The starting design was an 87-residue minibinder set against a stress-response A/B barrel domain-containing protein from Bacteroidales, whose sequence here may represent a single domain.

Target sequence: MKHSDRRNFLNQTAALGAIAAAPVLTSCRSKGKGNDISGKFMHHVFFWLKQPDDEKVKRDFREALIKLASVETVRFRHIGTPAATNREIIDTTYTFSLLVVFDDENGHDVYQTHPIHDEFREKYANWWTRVLIYDTK

Starting binder sequence: DAEAARQAERIIERLRELAAEELSAGQRRLAERIIRENREDLRYEFYRLARAGGPGLRRVVERILRLFVRAVREGDPQAQNPAWLFV

Here is the predicted structure of the unmutated complex.
């Protein structure tokens, strides 16, 4: 099942109502375009590495993802590993998650043909056994 | 975009040519089966690349084709799902 309908958002939304008024956190309640990435193109890639327990491999791959996410059309990025959550519907078997967000499909097209992406493919495609991709708009 | 669709077909044909040039007969038969079984996905991915275009397109396409051929030559099971190159 590839559908990730996560109702956890409803539980987390209830907690947002208790946010203390900290001046440095002024944008956490913003409802504007800057906090809401609706309408953006989201490209979310999960990687299963061939050597998922090798710390040097993981370090090098994380650095490669950081460079990959530096493509100029990437507006927002997140590079992560499985969180310590544990429920039947949570897949924690991947090694790394890459989320890159573009203004639109054209930004993703630039990313796909960018020299940085081309180098990433050449150097690291042999490092994973599986990928899973969600593209959303 | 009709031109990008034509380019995608030319890229698939170039993949077959590269496989014929670089693979043994048994490996070529495997590559041809994989290409046939994944033709719609490959057409879609190459269509997107061709539509995006740009000065690096030819180099990116050539690298993708060589990575696929190398995976077949080396018996890498990822070759069975060639979309792995479009991350």
């Amino acid at each position: 099942m590839k559908h990730s309908d996560r109702r956890n958002f409803l539980n987390q939304t209830a907690a947002l109502g208790a946010i203390a008024a900290a001046p440095v956190l002024t944008s956490c309640r913003s409802k504007g375009k800057g906090n809401d990435i609706s309408g953006k193109f989201m490209h979310h890639v999960f990687f299963w590495l061939k050597q998922p327990d090798d710390e040097k491999v993981k370090r090098d791959f994380r650095e490669a993802l950081i460079k990959l996410a530096s493509v100029e059309t990437v507006r927002f990025r997140h590079i992560g590993t499985p969180a310590a959550t544990n429920r039947e519907i949570i897949d924690t078997t991947y090694t790394f998650s890459l989320l890159v967000v573009f203004d639109d499909e054209n930004g993703h097209d630039v990313y796909q043909t960018h020299p940085i992406h081309d180098e990433f493919r050449e150097k690291y495609a042999n490092w994973w056994t599986r990928v899973l991709i969600y593209d959303t708009k | 975009d009709a031109e990008a669709a034509r380019q995608a077909e030319r890229i698939i044909e170039r993949l077959r040519e590269l496989a014929a040039e670089e693979l043994s007969a048994g490996q070529r038969r495997l590559a041809e089966r994989i290409i046939r079984e994944n033709r719609e996905d490959l057409r879609y991915e190459f269509y997107r690349l061709a539509r995006a275009g740009g000065p690096g397109l030819r180099r990116v396409v050539e690298r993708i084709l060589r990575l696929f051929v190398r995976a077949v030559r080396e018996g890498d099971p990822q070759a069975q799902n060639p979309a792995w190159l479009f991350v």

The binder met the target with its second and third helices and its C-terminal loop. On helix 2, R48 and R51 formed salt bridges with the target's E105 and D109. On helix 3, R59 paired with the target's D118 and R63 with D118 and E122, while V60 lay against D118 and I64 and L67 against R121. In the loop, Q78 and W84 rested on the target's W128, and the terminal V87 sat among the target's V45, F47, F120, W128 and V131.

All structures and all gains or losses in binding described here were computational predictions, with no measurement to confirm them. Each variant was compared with its parent, the best design up to that point.

R63→E ranked far worse than the starting design. The arginine had lain against the target's D118 and E122 and formed salt bridges with both, whereas the variant could not be placed on the target with confidence. A glutamate beside these carboxylates probably turned attraction into repulsion.

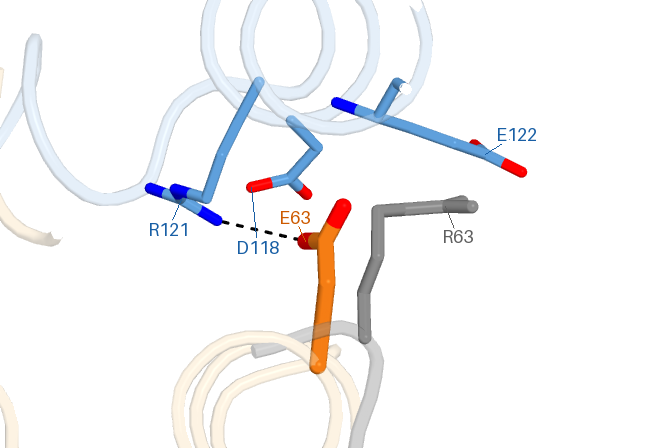
R63→E near the target's D118, R121 and E122, with the old side chain in gray, the new one in orange and target residues in blue. Here and below, any dashes link polar atoms that lie close in one sampled model; the text follows the consensus of the predictions, so the two can differ.

The variant V60→Y ranked far lower than the parent. Valine had fitted against the target's D118, and with tyrosine no reliable binding arrangement emerged. A plausible reading was that helix 3 passed too close to the target here to admit an aromatic ring.

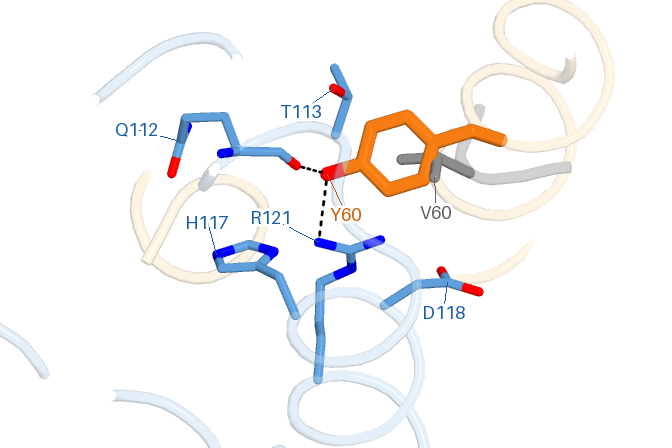
V60→Y with the target's Q112, T113, H117, D118 and R121.

With R63→M, the design ranked worse, and its position on the target was uncertain. Methionine kept a long, flexible side chain but had no charge with which to replace the salt bridges to the target's D118 and E122. The drop was smaller than with glutamate, as might be expected if removing an attraction cost less than reversing it.

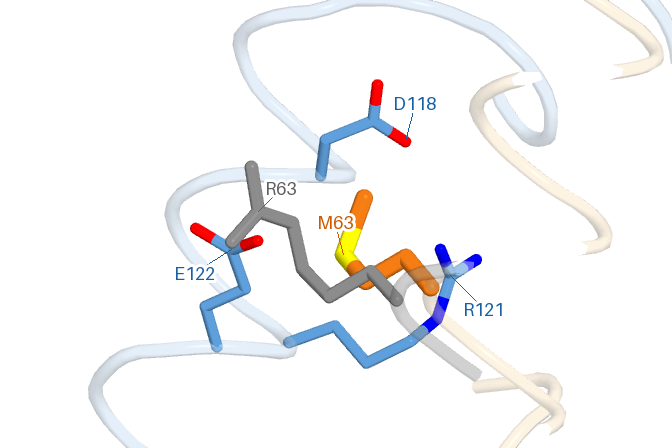
R63→M beside target residues D118, R121 and E122.

V87→H ranked far worse. The terminal valine had nestled in a hydrophobic pocket spanning the target's strands and its F120 and W128, with a backbone hydrogen bond to the target's H43. The histidine variant yielded no dependable model of the complex, which suggested that a larger, polar ring was a poor match for that pocket.

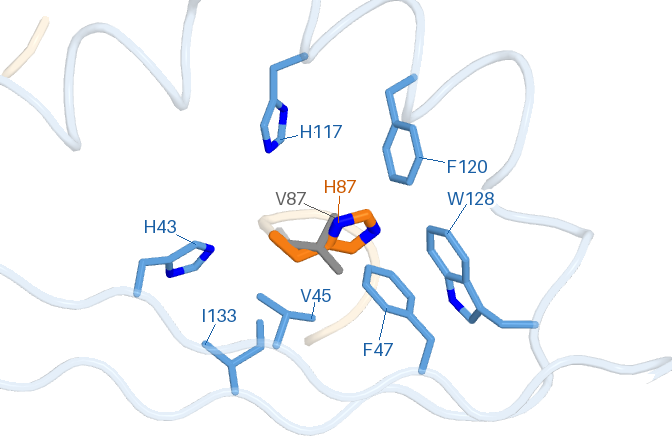
V87→H among the target's H43, V45, F47, H117, F120, W128 and I133.

The pair E45→D + L49→M ranked higher and became the parent. Binder position 45, on helix 2, made no lasting contact with the target as either acid. At position 49, leucine had rested on the target's Q112, whereas methionine rested on T113. The flexible methionine may have followed the target's helical surface more comfortably, but since the mutations arrived together, the gain could not be assigned to either.

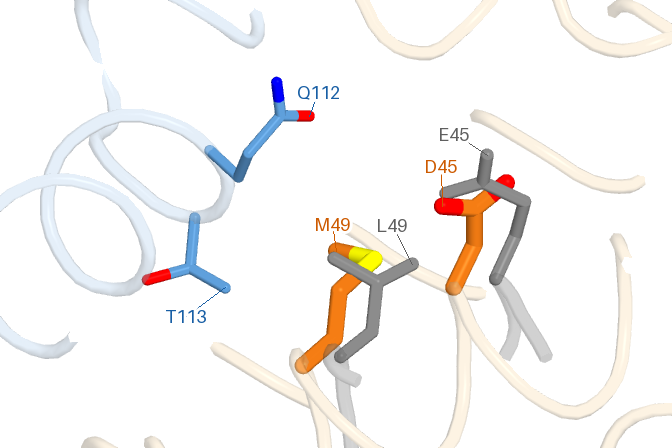
L49→M and E45→D, shown with the target's Q112 and T113.

Against this new parent, W84→L ranked lower. The loop tryptophan had lain on the target's A125 and W128; leucine kept W128 but touched R130 and V131 in place of A125. Elsewhere, the binder's Q78 no longer lay against the target's W128 and T129, and R48 lost a hydrogen bond to the backbone of the target's E105. The broad indole ring may therefore have helped to hold the surrounding loop in position.

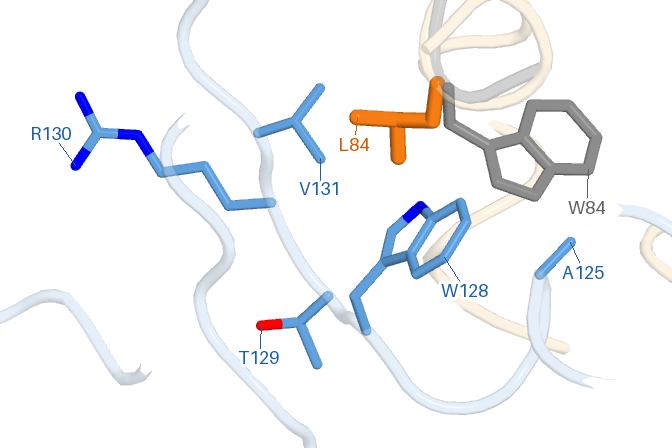
W84→L with target residues A125, W128, T129, R130 and V131.

R59→M + V60→Y ranked far worse. In the parent, R59 only grazed the target's D118 while V60 sat against it, and the double variant found no convincing placement. Tyrosine at position 60 had already been damaging alone in the starting design, so it could have been sufficient here; the effect of the methionine remained unknown.

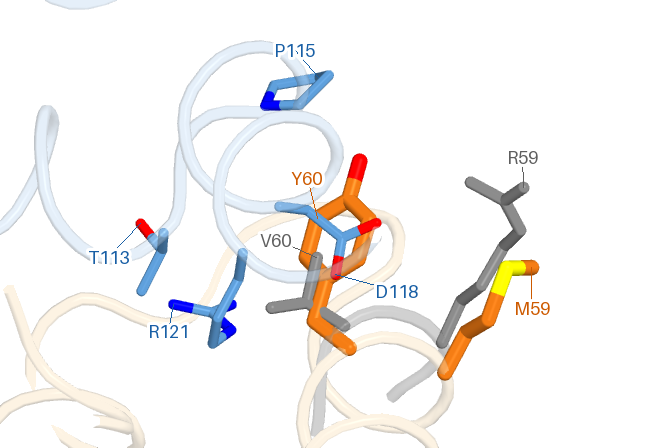
V60→Y and R59→M near the target's T113, P115, D118 and R121.

Q78→V ranked far higher and was carried forward. In the binder's loop, glutamine had hydrogen-bonded to the target's W128, including its backbone, and lain against W128 and T129. Valine kept only the contact with T129, so the interface contacts alone did not explain so large a gain. Possibly a compact, branched side chain steadied the loop, or the hydrogen bonds had been worth little in competition with water.

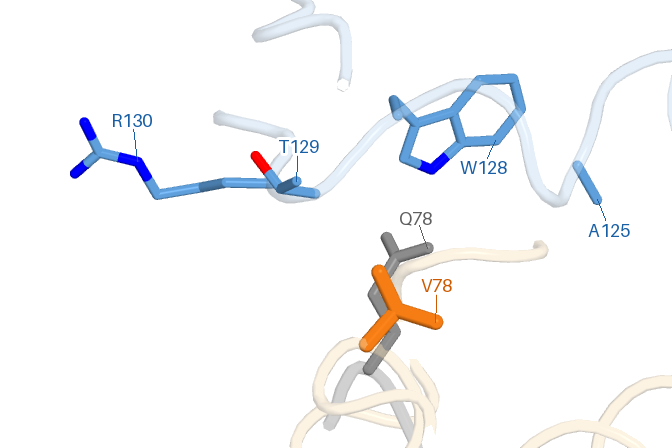
Q78→V beside the target's A125, W128, T129 and R130.

Combining R51→F + V87→R gave a variant that ranked far lower, with no trustworthy bound arrangement. In the parent, R51 formed salt bridges with the target's E105 and D109, and V87 filled its pocket while its backbone bonded to the target's H43 and Y111. Phenylalanine removed a charge from an acidic patch, and arginine brought one to a hydrophobic site. Either could have been responsible.

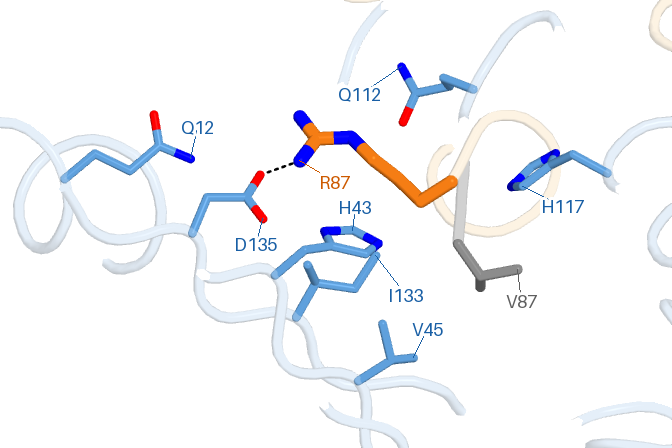
V87→R with the target's Q12, H43, V45, Q112, H117, I133 and D135.

The mutation F86→Y ranked far worse. The phenylalanine, next to the binder's terminal residue, had engaged the target through a backbone hydrogen bond to Q112. Tyrosine kept that bond and also pressed against the target's H108 and Q112, but the binder's W84 lost its hydrogen bond to the backbone of the target's A125. Accommodating the extra hydroxyl may have pulled the loop out of its preferred position.

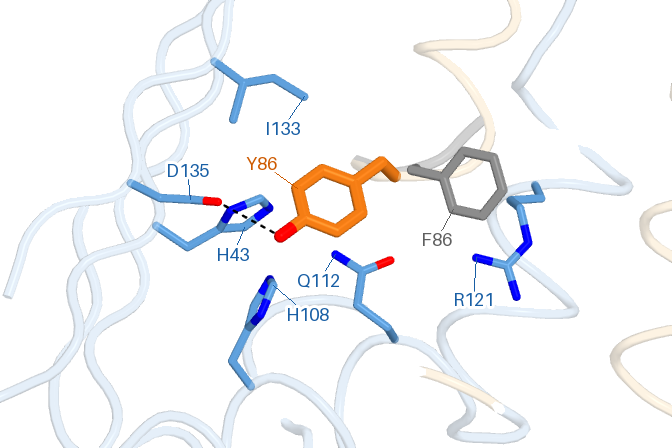
F86→Y among target residues H43, H108, Q112, R121, I133 and D135.

R59→F + F86→Y also ranked far below the parent. The salt bridge from R59 to the target's D118 gave way to a glancing contact. Y86 now lay against the target's H43, H108, Q112 and I133, and added hydrogen bonds to H43, through its backbone, and to D135. The binder's L67 and V78 also reached the target's E122 and W128, respectively. Yet W84 again lost its bond to the target's A125, consistent with a displaced loop for which new contacts did not compensate. The phenylalanine's share of the loss could not be separated out.

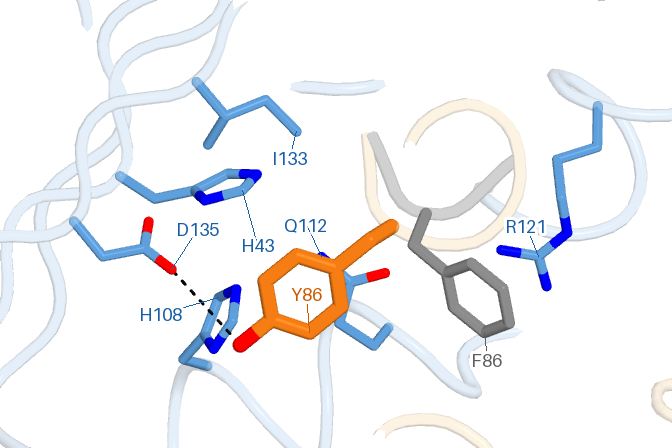
F86→Y in the double variant, with the target's H43, H108, Q112, R121, I133 and D135.

For V60→F + V87→L, the ranking was far worse and the binding mode unresolved. Both mutations enlarged a valine, one against the target's D118 and the other in the pocket by F47 and F120. Since both replacements were nonpolar, size or shape seemed the likely problem, although the pairing left open whether leucine alone would have been tolerated.

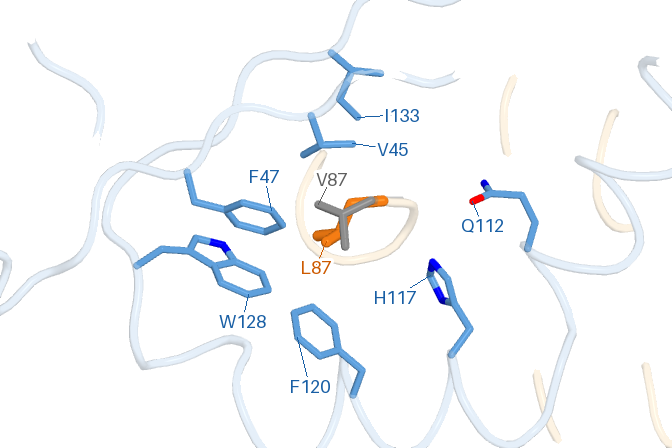
V87→L with the target's V45, F47, Q112, H117, F120, W128 and I133.

G56→I ranked better and was adopted into the parent. The glycine, in the loop leading into helix 3, had made no persistent contact, whereas isoleucine settled on the target's P115. The binder's R63 also gained contact with the target's R121, while R51 lost its salt bridge to the target's E105. Covering the nonpolar proline ring with an aliphatic side chain probably supplied the benefit.

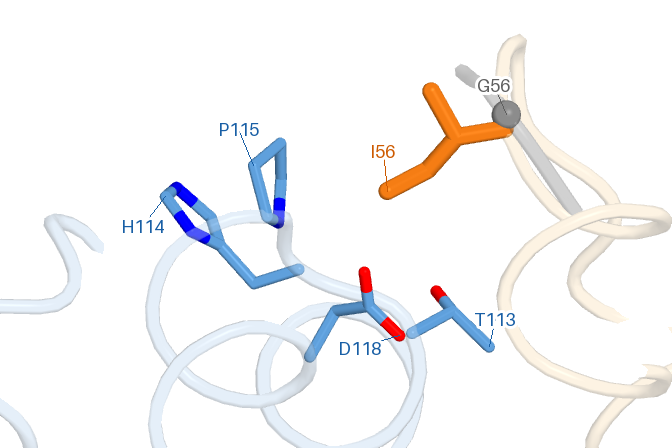
G56→I near the target's T113, H114, P115 and D118.

The variant G53→K + L67→N ranked far lower and could not be positioned reliably. In the parent, G53 just brushed the target's T113 from the loop after helix 2, and L67 lay along the target's R121. Lysine may have crowded the turn, and asparagine offered little nonpolar surface to the arginine's aliphatic stem, but the two effects could not be distinguished.

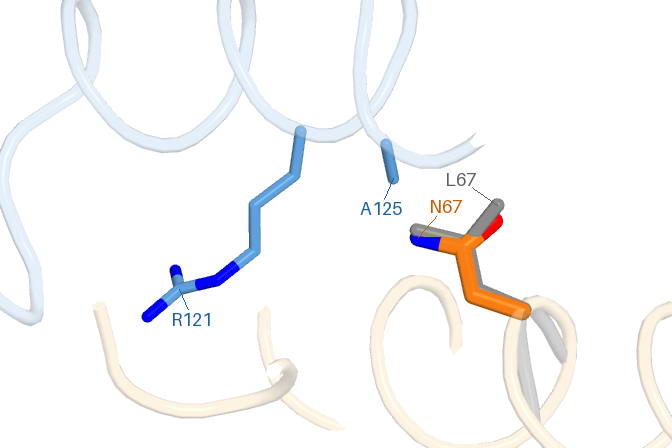
L67→N with the target's R121 and A125, the variant being overlaid on its parent's pose.

On its own, L67→A ranked far worse. Alanine no longer held any steady contact with the target, and the neighbouring R63 also lost touch with the target's R121. On helix 2, R48 gained a hydrogen bond to the target's H108 and R51 recovered its salt bridge to E105, without offsetting the loss. Together with the asparagine variant, this suggested that position 67 needed a nonpolar side chain long enough to reach R121.

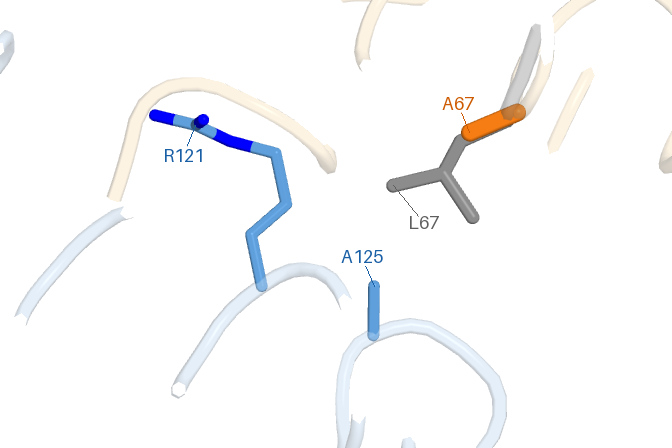
L67→A beside target residues R121 and A125.

R63→K ranked far lower than the parent. Lysine preserved the salt bridges to the target's D118 and E122 but did not lie against R121 as arginine had. The binder's R48, R51 and L85 gained contacts with the target's H108, E105 and R121, respectively, so the contacts explained the size of the drop poorly. Taken with the glutamate and methionine variants, the result implied that arginine's reach and flat guanidinium group mattered beyond its charge.

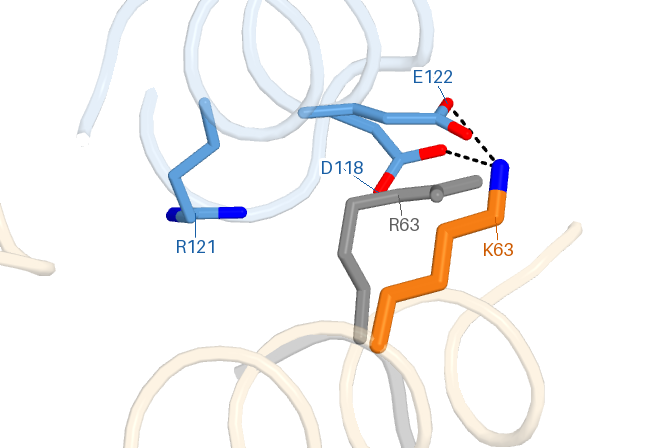
R63→K with the target's D118, R121 and E122.

With L57→T, the design ranked worse. Both residues, near the start of helix 3, made only marginal contact with the target's T113. However, the binder's A52 came away from the target's D109 and R63 from its R121. The effect was probably indirect, since threonine is more polar than leucine and less favourable in a helix, and may have altered how the binder's helices sat together.

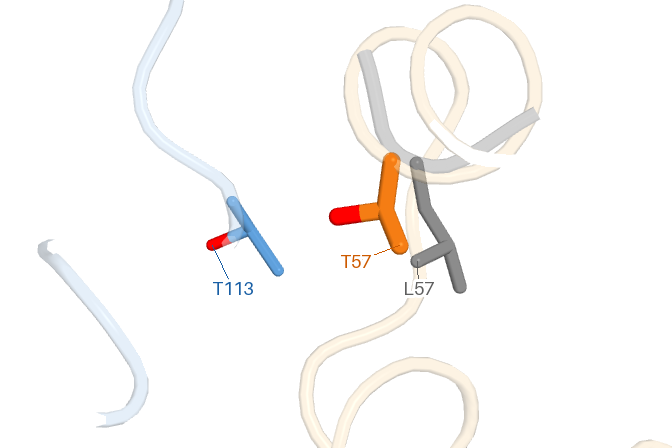
L57→T next to the target's T113.

The best design overall carried E45→D + L49→M + G56→I + Q78→V. It ranked far higher than the starting design, and its interface was predicted with confidence.

Final binder sequence: DAEAARQAERIIERLRELAAEELSAGQRRLAERIIRENREDLRYDFYRMARAGGPILRRVVERILRLFVRAVREGDPVAQNPAWLFV

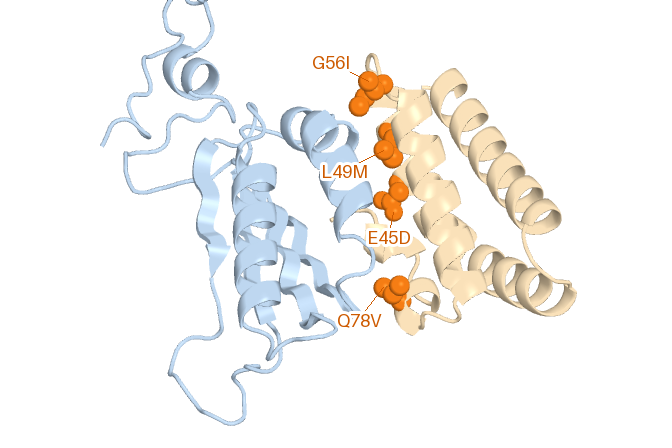
The final complex, with the target in pale blue, the binder in pale orange and side chains that differ from the start as orange spheres.

Overall, the predictions favored a binder that met the target's acidic helical surface with arginines and its nonpolar patches with closely fitted side chains. Binder position 63 needed arginine specifically, facing the target's D118 and E122. Arginines at 48 and 51 paired with the target's D109 and one at 59 with D118, although none was mutated alone. Around them, the favored residues were a small valine at 60, leucine at 67 along the target's R121, isoleucine at 56 on its P115 and leucine at 57. Methionine at 49, on the target's T113, was favored in combination with aspartate at 45.

In the C-terminal loop, the predictions favored valine at 78 against the target's T129, tryptophan at 84 on its W128, phenylalanine at 86, and valine at 87 in the hydrophobic pocket, with backbone hydrogen bonds securing the tail. They argued against aromatic bulk at 60, any tested replacement at 63, short or polar residues at 67, tyrosine at 86, and large polar or charged residues at 87. Additional contacts were no guarantee of stronger predicted binding, particularly when they came at the expense of existing ones.